Interviewer: The target is a bacterial rhodanese domain-containing protein: MAIVRLIEADILKTWLDNDEAIVIDVREPVEYEAEHIKGSHPIPLGELSESHLSIAHGKKIVLHCMLGKRGGAACTKLLDNNPKLDIYNLRGGICAWKEAGFPVEK

The starting antibody Fv, numbered sequentially along each chain, is: VH: QVQLQQPGAELVKPGASVKLSCKASGYTFKYYFMNWVKQRPGQGLEWIGNVQAKIDFTNYNEKFKNKATLTVDTSSSTAYMQLSSLTSDDSAFYYCVRKEGFEFYYWGQGTLVTVSA VL: EIVMTQAAPSVPVTPGESVSISCRSSKSLLDGLGYNELNWFLQRPGQSPQLLIYRASNRASGVPDRFSGSGSETAFTLRTSRVEAEDVGVYYCMQTRLLPYTFGSGTKLELK

A model of the two together, with the target as the first chain:
């Protein structure tokens, strides 16, 4: 059983400010278009595969959704196939990101 | 209204290449993956791959990675699939397909490629 | 890759009959949200495929309630009650859990 690692919004913000991570937004495109974390990559859960992780170029990989559930499912999907992946789910998704006062784009 | 427009037919010679188009309208093209599906008469359906403009990323079914090249032109909202080194096995309908969530699939009408000596 | 198997290549039916079409996958299609990523499509003669059922058991918009889907993990069934002439065509199951996406070989529903 894969154990999904969680990361808090404040730590993710630090990683992004230091160019140490990339973010994959596993929400649907209409959700991404309405608002998203700057620089995040829209890859819906239903489209996501391990091949997409190559966009990180060695950086930490954080997956997120609205509230964390789809992000957790995304991580489980990937870890079931490759348990060595260094990936995280953003705890509380974009809602927690916004609650922490961090910016989103349209 | 989401629409995917494909030419109806292409007649091509063995060994040549063909570039199939799928012009999209009714949604924000760059944020969605465009899928391509092959259907030979009597052979069912095969997923070829997909492409998404925003992240500039293409996934290929291994079976097709040396046959098909998937590209997009965001300025014209058009997805392309180039098929190379054509043989009679490439004679088929080729569909472009866009998913939306889990509950919607939008199919083009398909392009019939006929490879004839 | 996930292999999708539809054992029956065709099923002859009489109008008004109930029919079931089976599909099996070589790997579980259950995702981390508890949904099976299994679709059923109908392709009528001369048409593009039409989605009937998504996530194993949900009817797509506009699909008559005589169609239903059931099953989980590796074994799935599409059922249609009171078959009508417009139900003639080829039924495909398709998994979207893992790339490459794969289809079953199809089951042709034919009126006797």
């Amino acid at each position: 059983m894969a154990i999904v690692r969680l990361i808090e919004a404040d730590i993710l913000k630090t990683w992004l400010d230091n160019d140490e991570a990339i973010v994959i937004d596993v929400r649907e495109p209409v959700e991404y278009e309405a608002e998203h974390i700057k620089g995040s990559h829209p890859i819906p859960l239903g489209e996501l595969s391990e091949s997409h992780l190559s966009i990180a170029h060695g950086k930490k990989i954080v997956l997120h959704c609205m509230l964390g559930k789809r992000g957790g499912a995304a991580c489980t999907k990937l870890l079931d196939n490759n348990p060595k992946l260094d990936i995280y789910n953003l705890r509380g998704g974009i809602c927690a990101w916004k609650e922490a006062g961090f910016p989103v784009e349209k | 209204q989401v629409q995917l427009q494909q030419p109806g037919a292409e007649l091509v010679k063995p060994g040549a290449s063909v570039k199939l188009s799928c012009k999209a309208s009714g949604y924000t093209f760059k944020y969605y993956f465009m899928n391509w599906v092959k259907q030979r008469p009597g052979q069912g359906l095969e997923w070829i791959g997909n492409v998404q403009a925003k992240i500039d990323f293409t996934n290929y079914n291994e079976k097709f990675k040396n046959k098909a090249t998937l590209t997009v032109d965001t300025s014209s909202s058009t997805a392309y699939m180039q098929l190379s080194s054509l043989t009679s096995d490439d004679s088929a309908f080729y569909y472009c397909v866009r998913k939306e969530g889990f509950e919607f699939y939008y199919w083009g009408q398909g392009t019939l490629v006929t490879v004839s000596a | 890759e996930i292999v999708m198997t539809q054992a029956a290549p065709s099923v002859p039916v009489t109008p008004g009959e109930s029919v079931s079409i089976s599909c099996r996958s070589s790997k579980s299609l259950l995702d981390g949200l508890g949904y099976n990523e299994l679709n059923w499509f109908l392709q009528r003669p001369g048409q593009s495929p039409q989605l009937l059922i998504y996530r194993a058991s949900n009817r797509a918009s506009g699909v008559p309630d005589r169609f239903s889907g059931s099953g989980s993990e590796t074994a799935f069934t599409l059922r249609t009650s009171r078959v009508e002439a417009e139900d003639v065509g080829v039924y495909y199951c398709m998994q979207t859990r893992l790339l490459p996406y794969t289809f079953g070989s199809g089951t042709k529903l034919e009126l006797k």

Designer: All structures and binding effects here are computed predictions, not measurements.

Interviewer: What happens with heavy threonine 28 to tyrosine plus light glycine 32 to valine?

Designer: This mutant is predicted to impair binding severely. In CDR-H1, Thr28 hydrogen-bonds to target Glu33, while tyrosine gives up that bond and lies against target Pro29, Val30 and Glu33. Light Val32 reaches target Thr76 and Asp80. Added contact need not mean a better fit, though either replacement could be responsible.

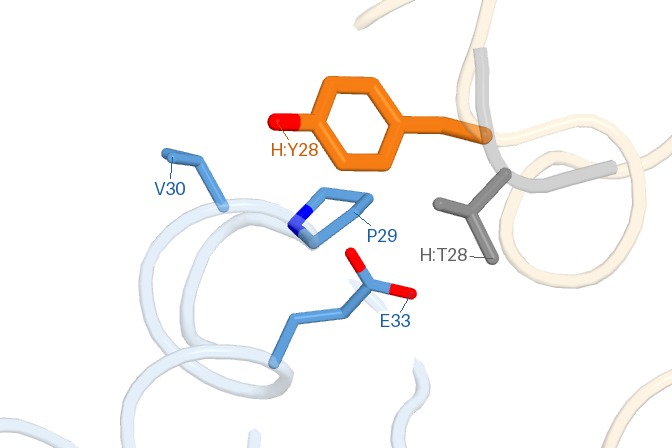
Heavy threonine 28 to tyrosine, with the old side chain gray, the new one orange, and target Pro29, Val30 and Glu33 blue. Dashes in these pictures mark polar contacts in a single prediction; some don't hold up in repeat predictions, and the text doesn't count them.

Interviewer: And heavy glutamine 52 to isoleucine?

Designer: That is expected to hurt. This CDR-H2 glutamine hydrogen-bonds to the backbone of target Pro42, which a hydrocarbon side chain cannot do. Elsewhere, heavy Phe33 loses target His52, and light Arg97 loses its salt bridge to target Asp80.

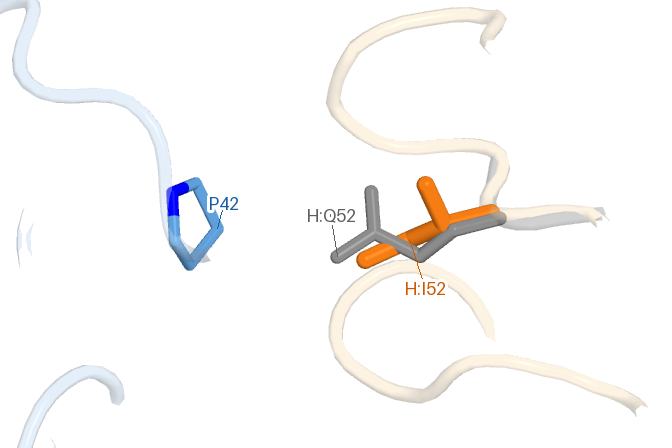
Heavy glutamine 52 to isoleucine, beside target Pro42.

Interviewer: What about light aspartate 31 to glutamate with light arginine 97 to tyrosine?

Designer: The pair is predicted to improve binding and becomes the current lead. In CDR-L3, Tyr97 keeps the backbone hydrogen bond to target Lys77 and rests against that lysine, forfeiting the Asp80 salt bridge. Light Glu31 just grazes target Ala73, while light Lys27 and Leu98 gain contact with target Asn81. These gains may outweigh the lost charge pair.

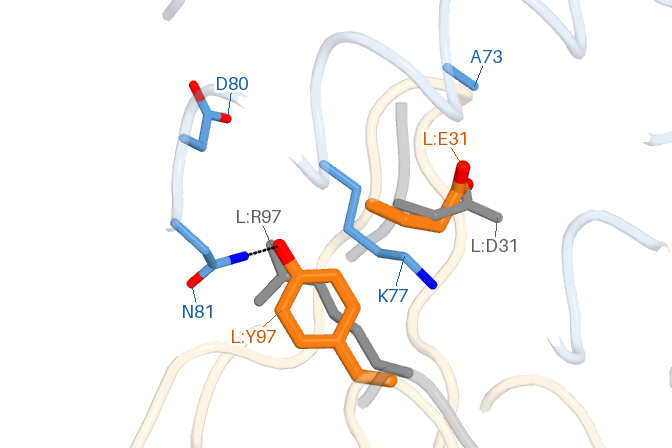
Light arginine 97 to tyrosine and aspartate 31 to glutamate, with target Ala73, Lys77, Asp80 and Asn81.

Interviewer: How does light glycine 32 to tyrosine fare?

Designer: It is a poorer predicted binder. The ring meets target Ala73 and Thr76, where glycine hardly touches, but light Leu98 loses target Asn81. Taken with the valine mutant, this suggests CDR-L1 prefers a small, flexible residue here.

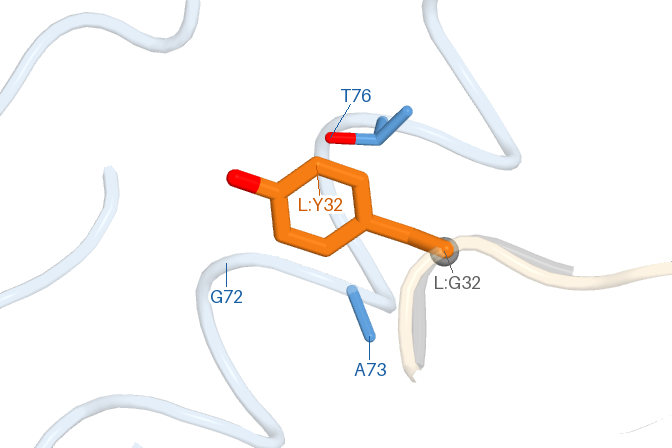
Light glycine 32 to tyrosine, near target Gly72, Ala73 and Thr76.

Interviewer: Light threonine 96 to lysine, together with light tyrosine 101 to threonine?

Designer: Those are predicted to diminish binding. In CDR-L3, Tyr101 hydrogen-bonds to target Glu47 and the Gly46 backbone, and threonine seems too short to reach. Light Lys96 only brushes the target. Heavy Lys99 gains a salt bridge to target Glu47, apparently too little compensation.

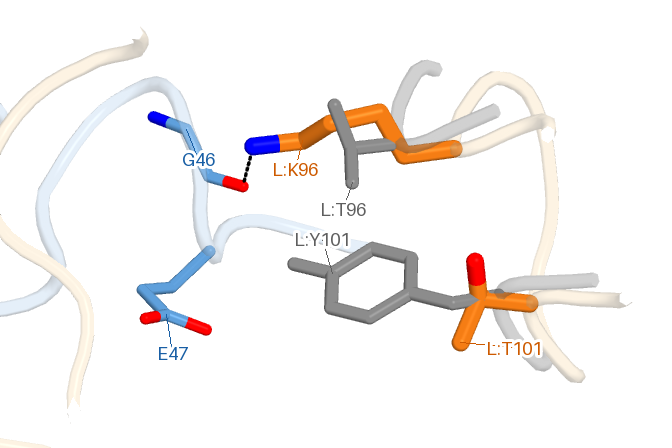
Light threonine 96 to lysine and tyrosine 101 to threonine, with target Gly46 and Glu47.

Interviewer: What does light leucine 98 to isoleucine do?

Designer: It is inferior by the score. Leucine rests on target Asn81, whereas isoleucine makes no lasting contact. Branching closer to the backbone probably suits this spot less well.

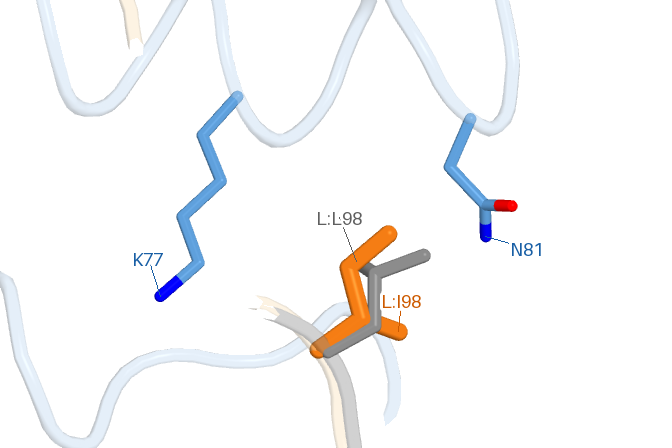
Light leucine 98 to isoleucine, near target Lys77 and Asn81.

Interviewer: And heavy phenylalanine 57 to aspartate with heavy lysine 99 to tyrosine?

Designer: That mutant is expected to hurt badly. In CDR-H2, Phe57 covers target Ser51, His52 and Ile55, and in CDR-H3, Lys99 engages target Gly46 and Glu47. The mutant cannot be placed reliably, so its contacts are unknown. Losing either the aromatic surface or the positive charge could matter.

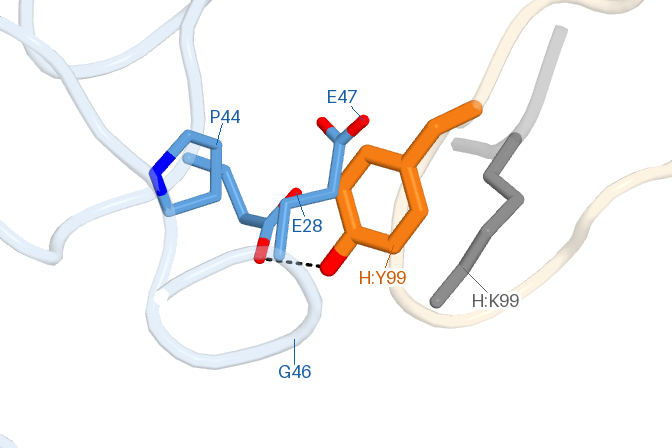
Heavy lysine 99 to tyrosine, with target Glu28, Pro44, Gly46 and Glu47.

Interviewer: What about light threonine 96 to histidine and light leucine 99 to proline?

Designer: Predicted binding is essentially unchanged, so neither is kept. Histidine hydrogen-bonds to the backbone of target Gly46 as light Tyr101 loses that bond, perhaps an even exchange. Proline touches target Ser49 as leucine does. Contacts lost at target His52 and Asn81 bring no evident net cost.

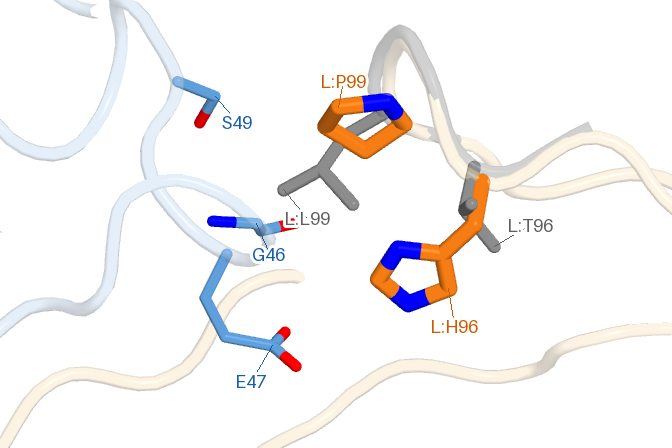
Light threonine 96 to histidine and leucine 99 to proline, with target Gly46, Glu47 and Ser49.

Interviewer: Heavy lysine 99 to arginine, plus light leucine 33 to aspartate?

Designer: Together they are predicted to boost binding, and both join the current lead. Arginine keeps lysine's contacts with the target's Gly46 backbone and Glu47. Light Asp33 retains target Ala73 but leaves Lys69, and light Tyr101 loses its bond to target Gly46. A new salt bridge from light Glu31 to target Lys77 may contribute, but this mutant cannot separate the replacements.

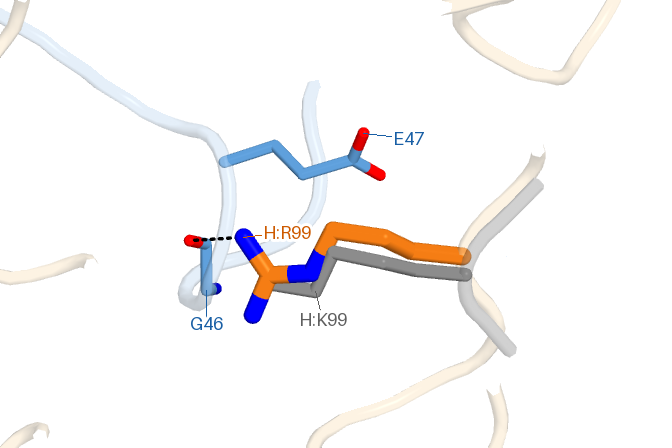
Heavy lysine 99 to arginine, beside target Gly46 and Glu47.

Interviewer: How about heavy isoleucine 55 to threonine?

Designer: It is a far poorer predicted binder. This CDR-H2 isoleucine nestles against target His41 and Ile43, while the smaller, more polar threonine touches Pro42 instead. Lost hydrophobic packing is the likely cost, and light Tyr97 also loses a hydrogen bond to target Asn81.

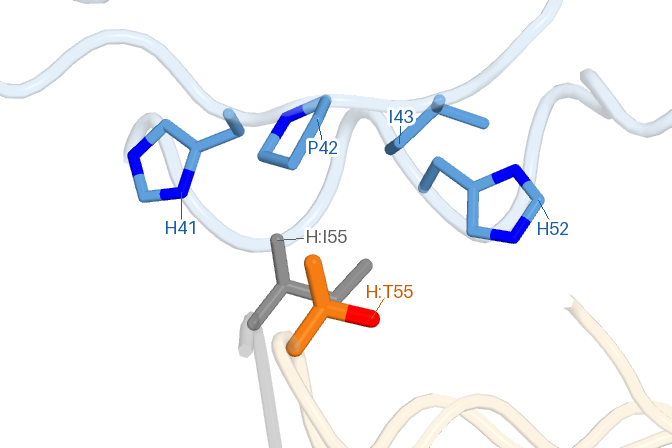
Heavy isoleucine 55 to threonine, with target His41, Pro42, Ile43 and His52.

Interviewer: And heavy arginine 99 to isoleucine?

Designer: This is predicted to diminish binding sharply. Isoleucine holds neither target Gly46 nor Glu47, and nearby heavy Phe102 comes away from target Leu45 and Gly46. Heavy Asn50 picks up a hydrogen bond to target Glu47, but the site appears to need a long hydrogen-bond donor at 99.

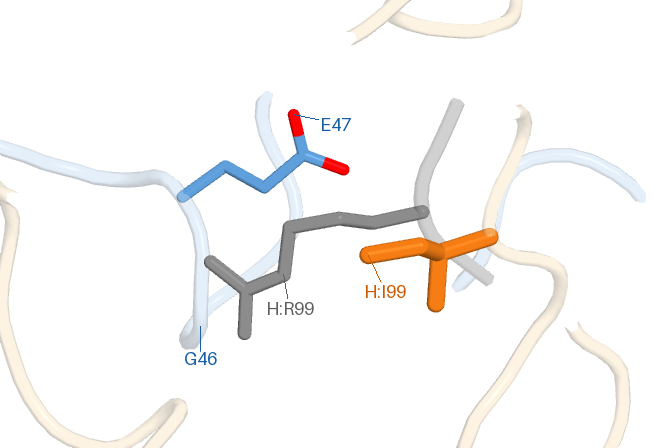
Heavy arginine 99 to isoleucine, beside target Gly46 and Glu47.

Interviewer: What comes of heavy asparagine 59 to aspartate?

Designer: It is superior by the score and becomes the current lead. In CDR-H2, asparagine hydrogen-bonds to target Ser51 and His52, and aspartate only to Ser51. A charged acceptor might make that bond stronger, but the contacts alone do not explain the gain.

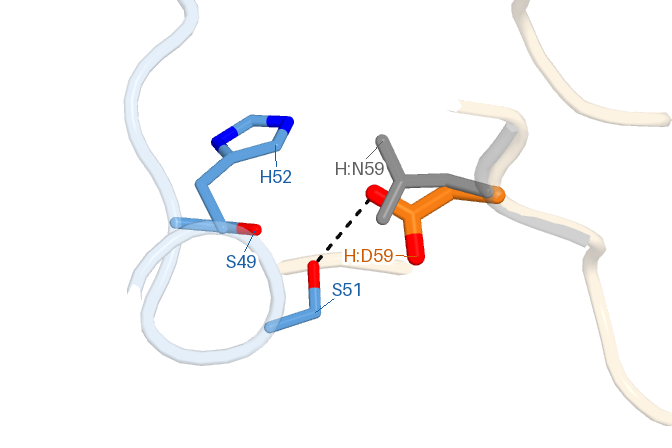
Heavy asparagine 59 to aspartate, with target Ser49, Ser51 and His52.

Interviewer: What about heavy arginine 99 to lysine?

Designer: The reversal is predicted to impair binding greatly. Lysine now misses the target's Gly46 backbone and only skims Glu47, although it engages both in an earlier lead. In this setting, charge alone seems insufficient, and arginine's reach and broad guanidinium group probably matter.

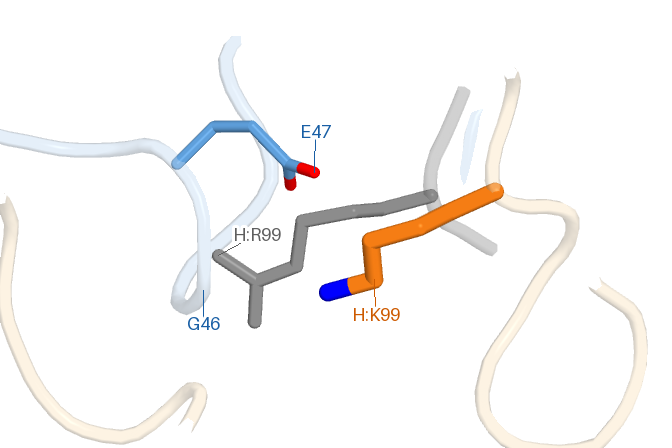
Heavy arginine 99 to lysine, beside target Gly46 and Glu47.

Interviewer: Heavy phenylalanine 104 to isoleucine?

Designer: It is about level by the score, and the current lead stays. Neither side chain at this CDR-H3 position makes sustained contact with the target, which may explain the tolerance.

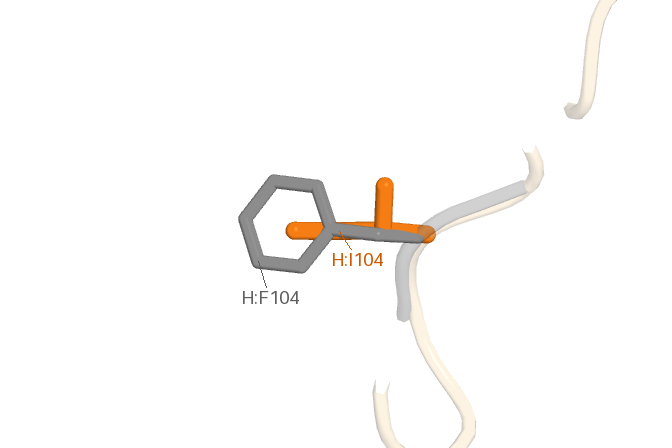
Heavy phenylalanine 104 to isoleucine, with no target residue near enough to draw.

Interviewer: And heavy lysine 54 to tyrosine?

Designer: That is expected to make little difference, so lysine remains in CDR-H2. Both lie against target Tyr32 and Pro42, suggesting that a ring serves about as well as lysine's hydrocarbon stem.

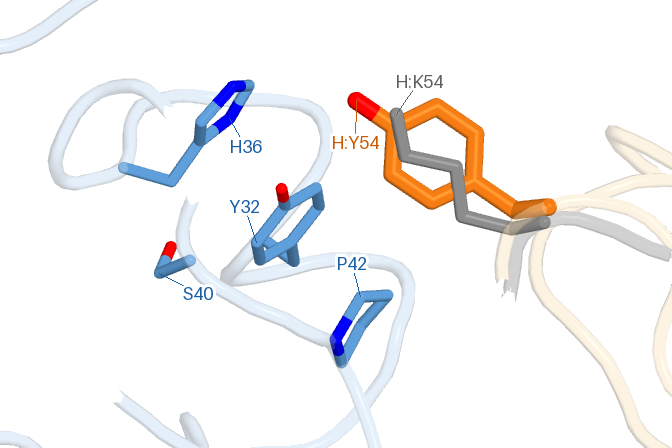
Heavy lysine 54 to tyrosine, with target Tyr32, His36, Ser40 and Pro42.

Interviewer: How does heavy tyrosine 31 to arginine do?

Designer: By the score, it is far inferior. This CDR-H1 tyrosine spans target Tyr32 and Glu33, whereas arginine keeps only Tyr32 and forms no salt bridge with the glutamate. Heavy Thr28 also loses target Glu33, and heavy Arg99 loses its packing against target Glu47. The ring may help seat the loop, which contacts gained elsewhere do not seem to replace.

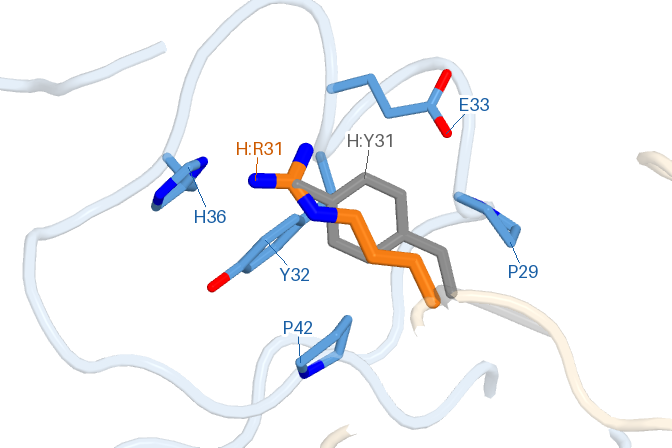
Heavy tyrosine 31 to arginine, near target Pro29, Tyr32 and Glu33.

Interviewer: What about heavy threonine 28 to valine with heavy phenylalanine 33 to aspartate?

Designer: The pair is expected to hurt severely, and its modelled placement is too uncertain to give contacts. Valine lacks threonine's hydroxyl for bonding to target Glu33, while aspartate removes a ring lying on target Ile43, Glu47 and His52 and could repel that glutamate. Either CDR-H1 replacement might be to blame.

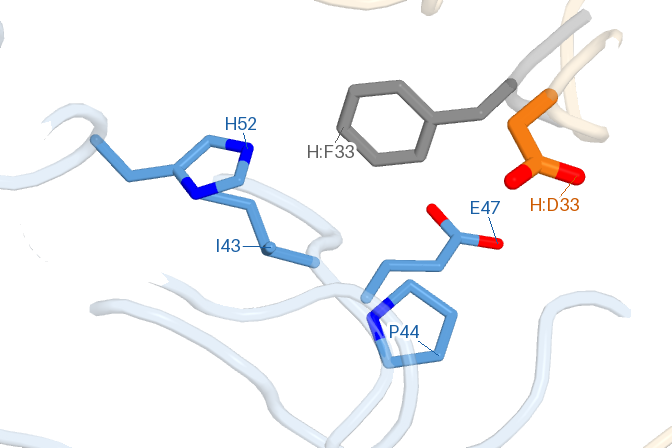
Heavy phenylalanine 33 to aspartate, with target Ile43, Pro44, Glu47 and His52.

Interviewer: Which design is best overall?

Designer: The current lead, carrying heavy Asp59 and Arg99 with light Glu31, Asp33 and Tyr97. It is a far better predicted binder than the start: VH: QVQLQQPGAELVKPGASVKLSCKASGYTFKYYFMNWVKQRPGQGLEWIGNVQAKIDFTDYNEKFKNKATLTVDTSSSTAYMQLSSLTSDDSAFYYCVRREGFEFYYWGQGTLVTVSA VL: EIVMTQAAPSVPVTPGESVSISCRSSKSLLEGDGYNELNWFLQRPGQSPQLLIYRASNRASGVPDRFSGSGSETAFTLRTSRVEAEDVGVYYCMQTYLLPYTFGSGTKLELK

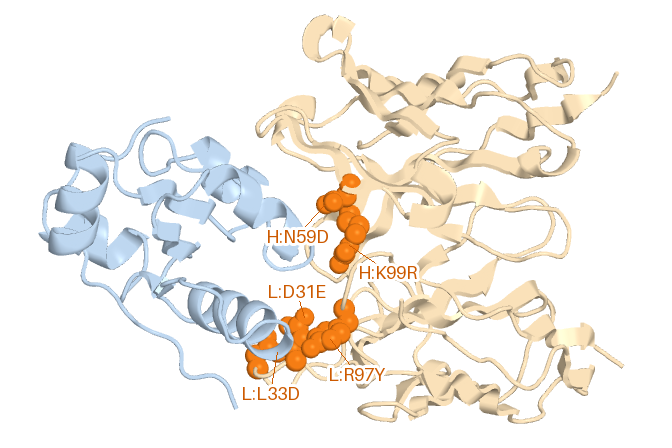
The final complex, with the target pale blue, the binder pale orange and side chains differing from the start as orange spheres.

Interviewer: What does this target want from a binder?

Designer: The predictions most clearly favor arginine at heavy 99 against target Gly46 and Glu47, hydrophobic isoleucine at heavy 55 against target His41 and Ile43, and tyrosine at heavy 31 against target Tyr32 and Glu33. They also favor hydrogen bonds from heavy Gln52 to the target's Pro42 backbone and between heavy Asp59 and target Ser51, plus light Leu98 against target Asn81.

Paired replacements give less certain support for heavy Thr28, the rings of heavy Phe33 and Phe57 and light Tyr101, and light Glu31, Asp33 and Tyr97 along the target helix bearing Lys77. Heavy 54 and 104 tolerate the replacements tried. The predictions argue against bulk at light 32, swapping interface rings for charged groups, and assuming that similar residues, such as lysine and arginine, are interchangeable.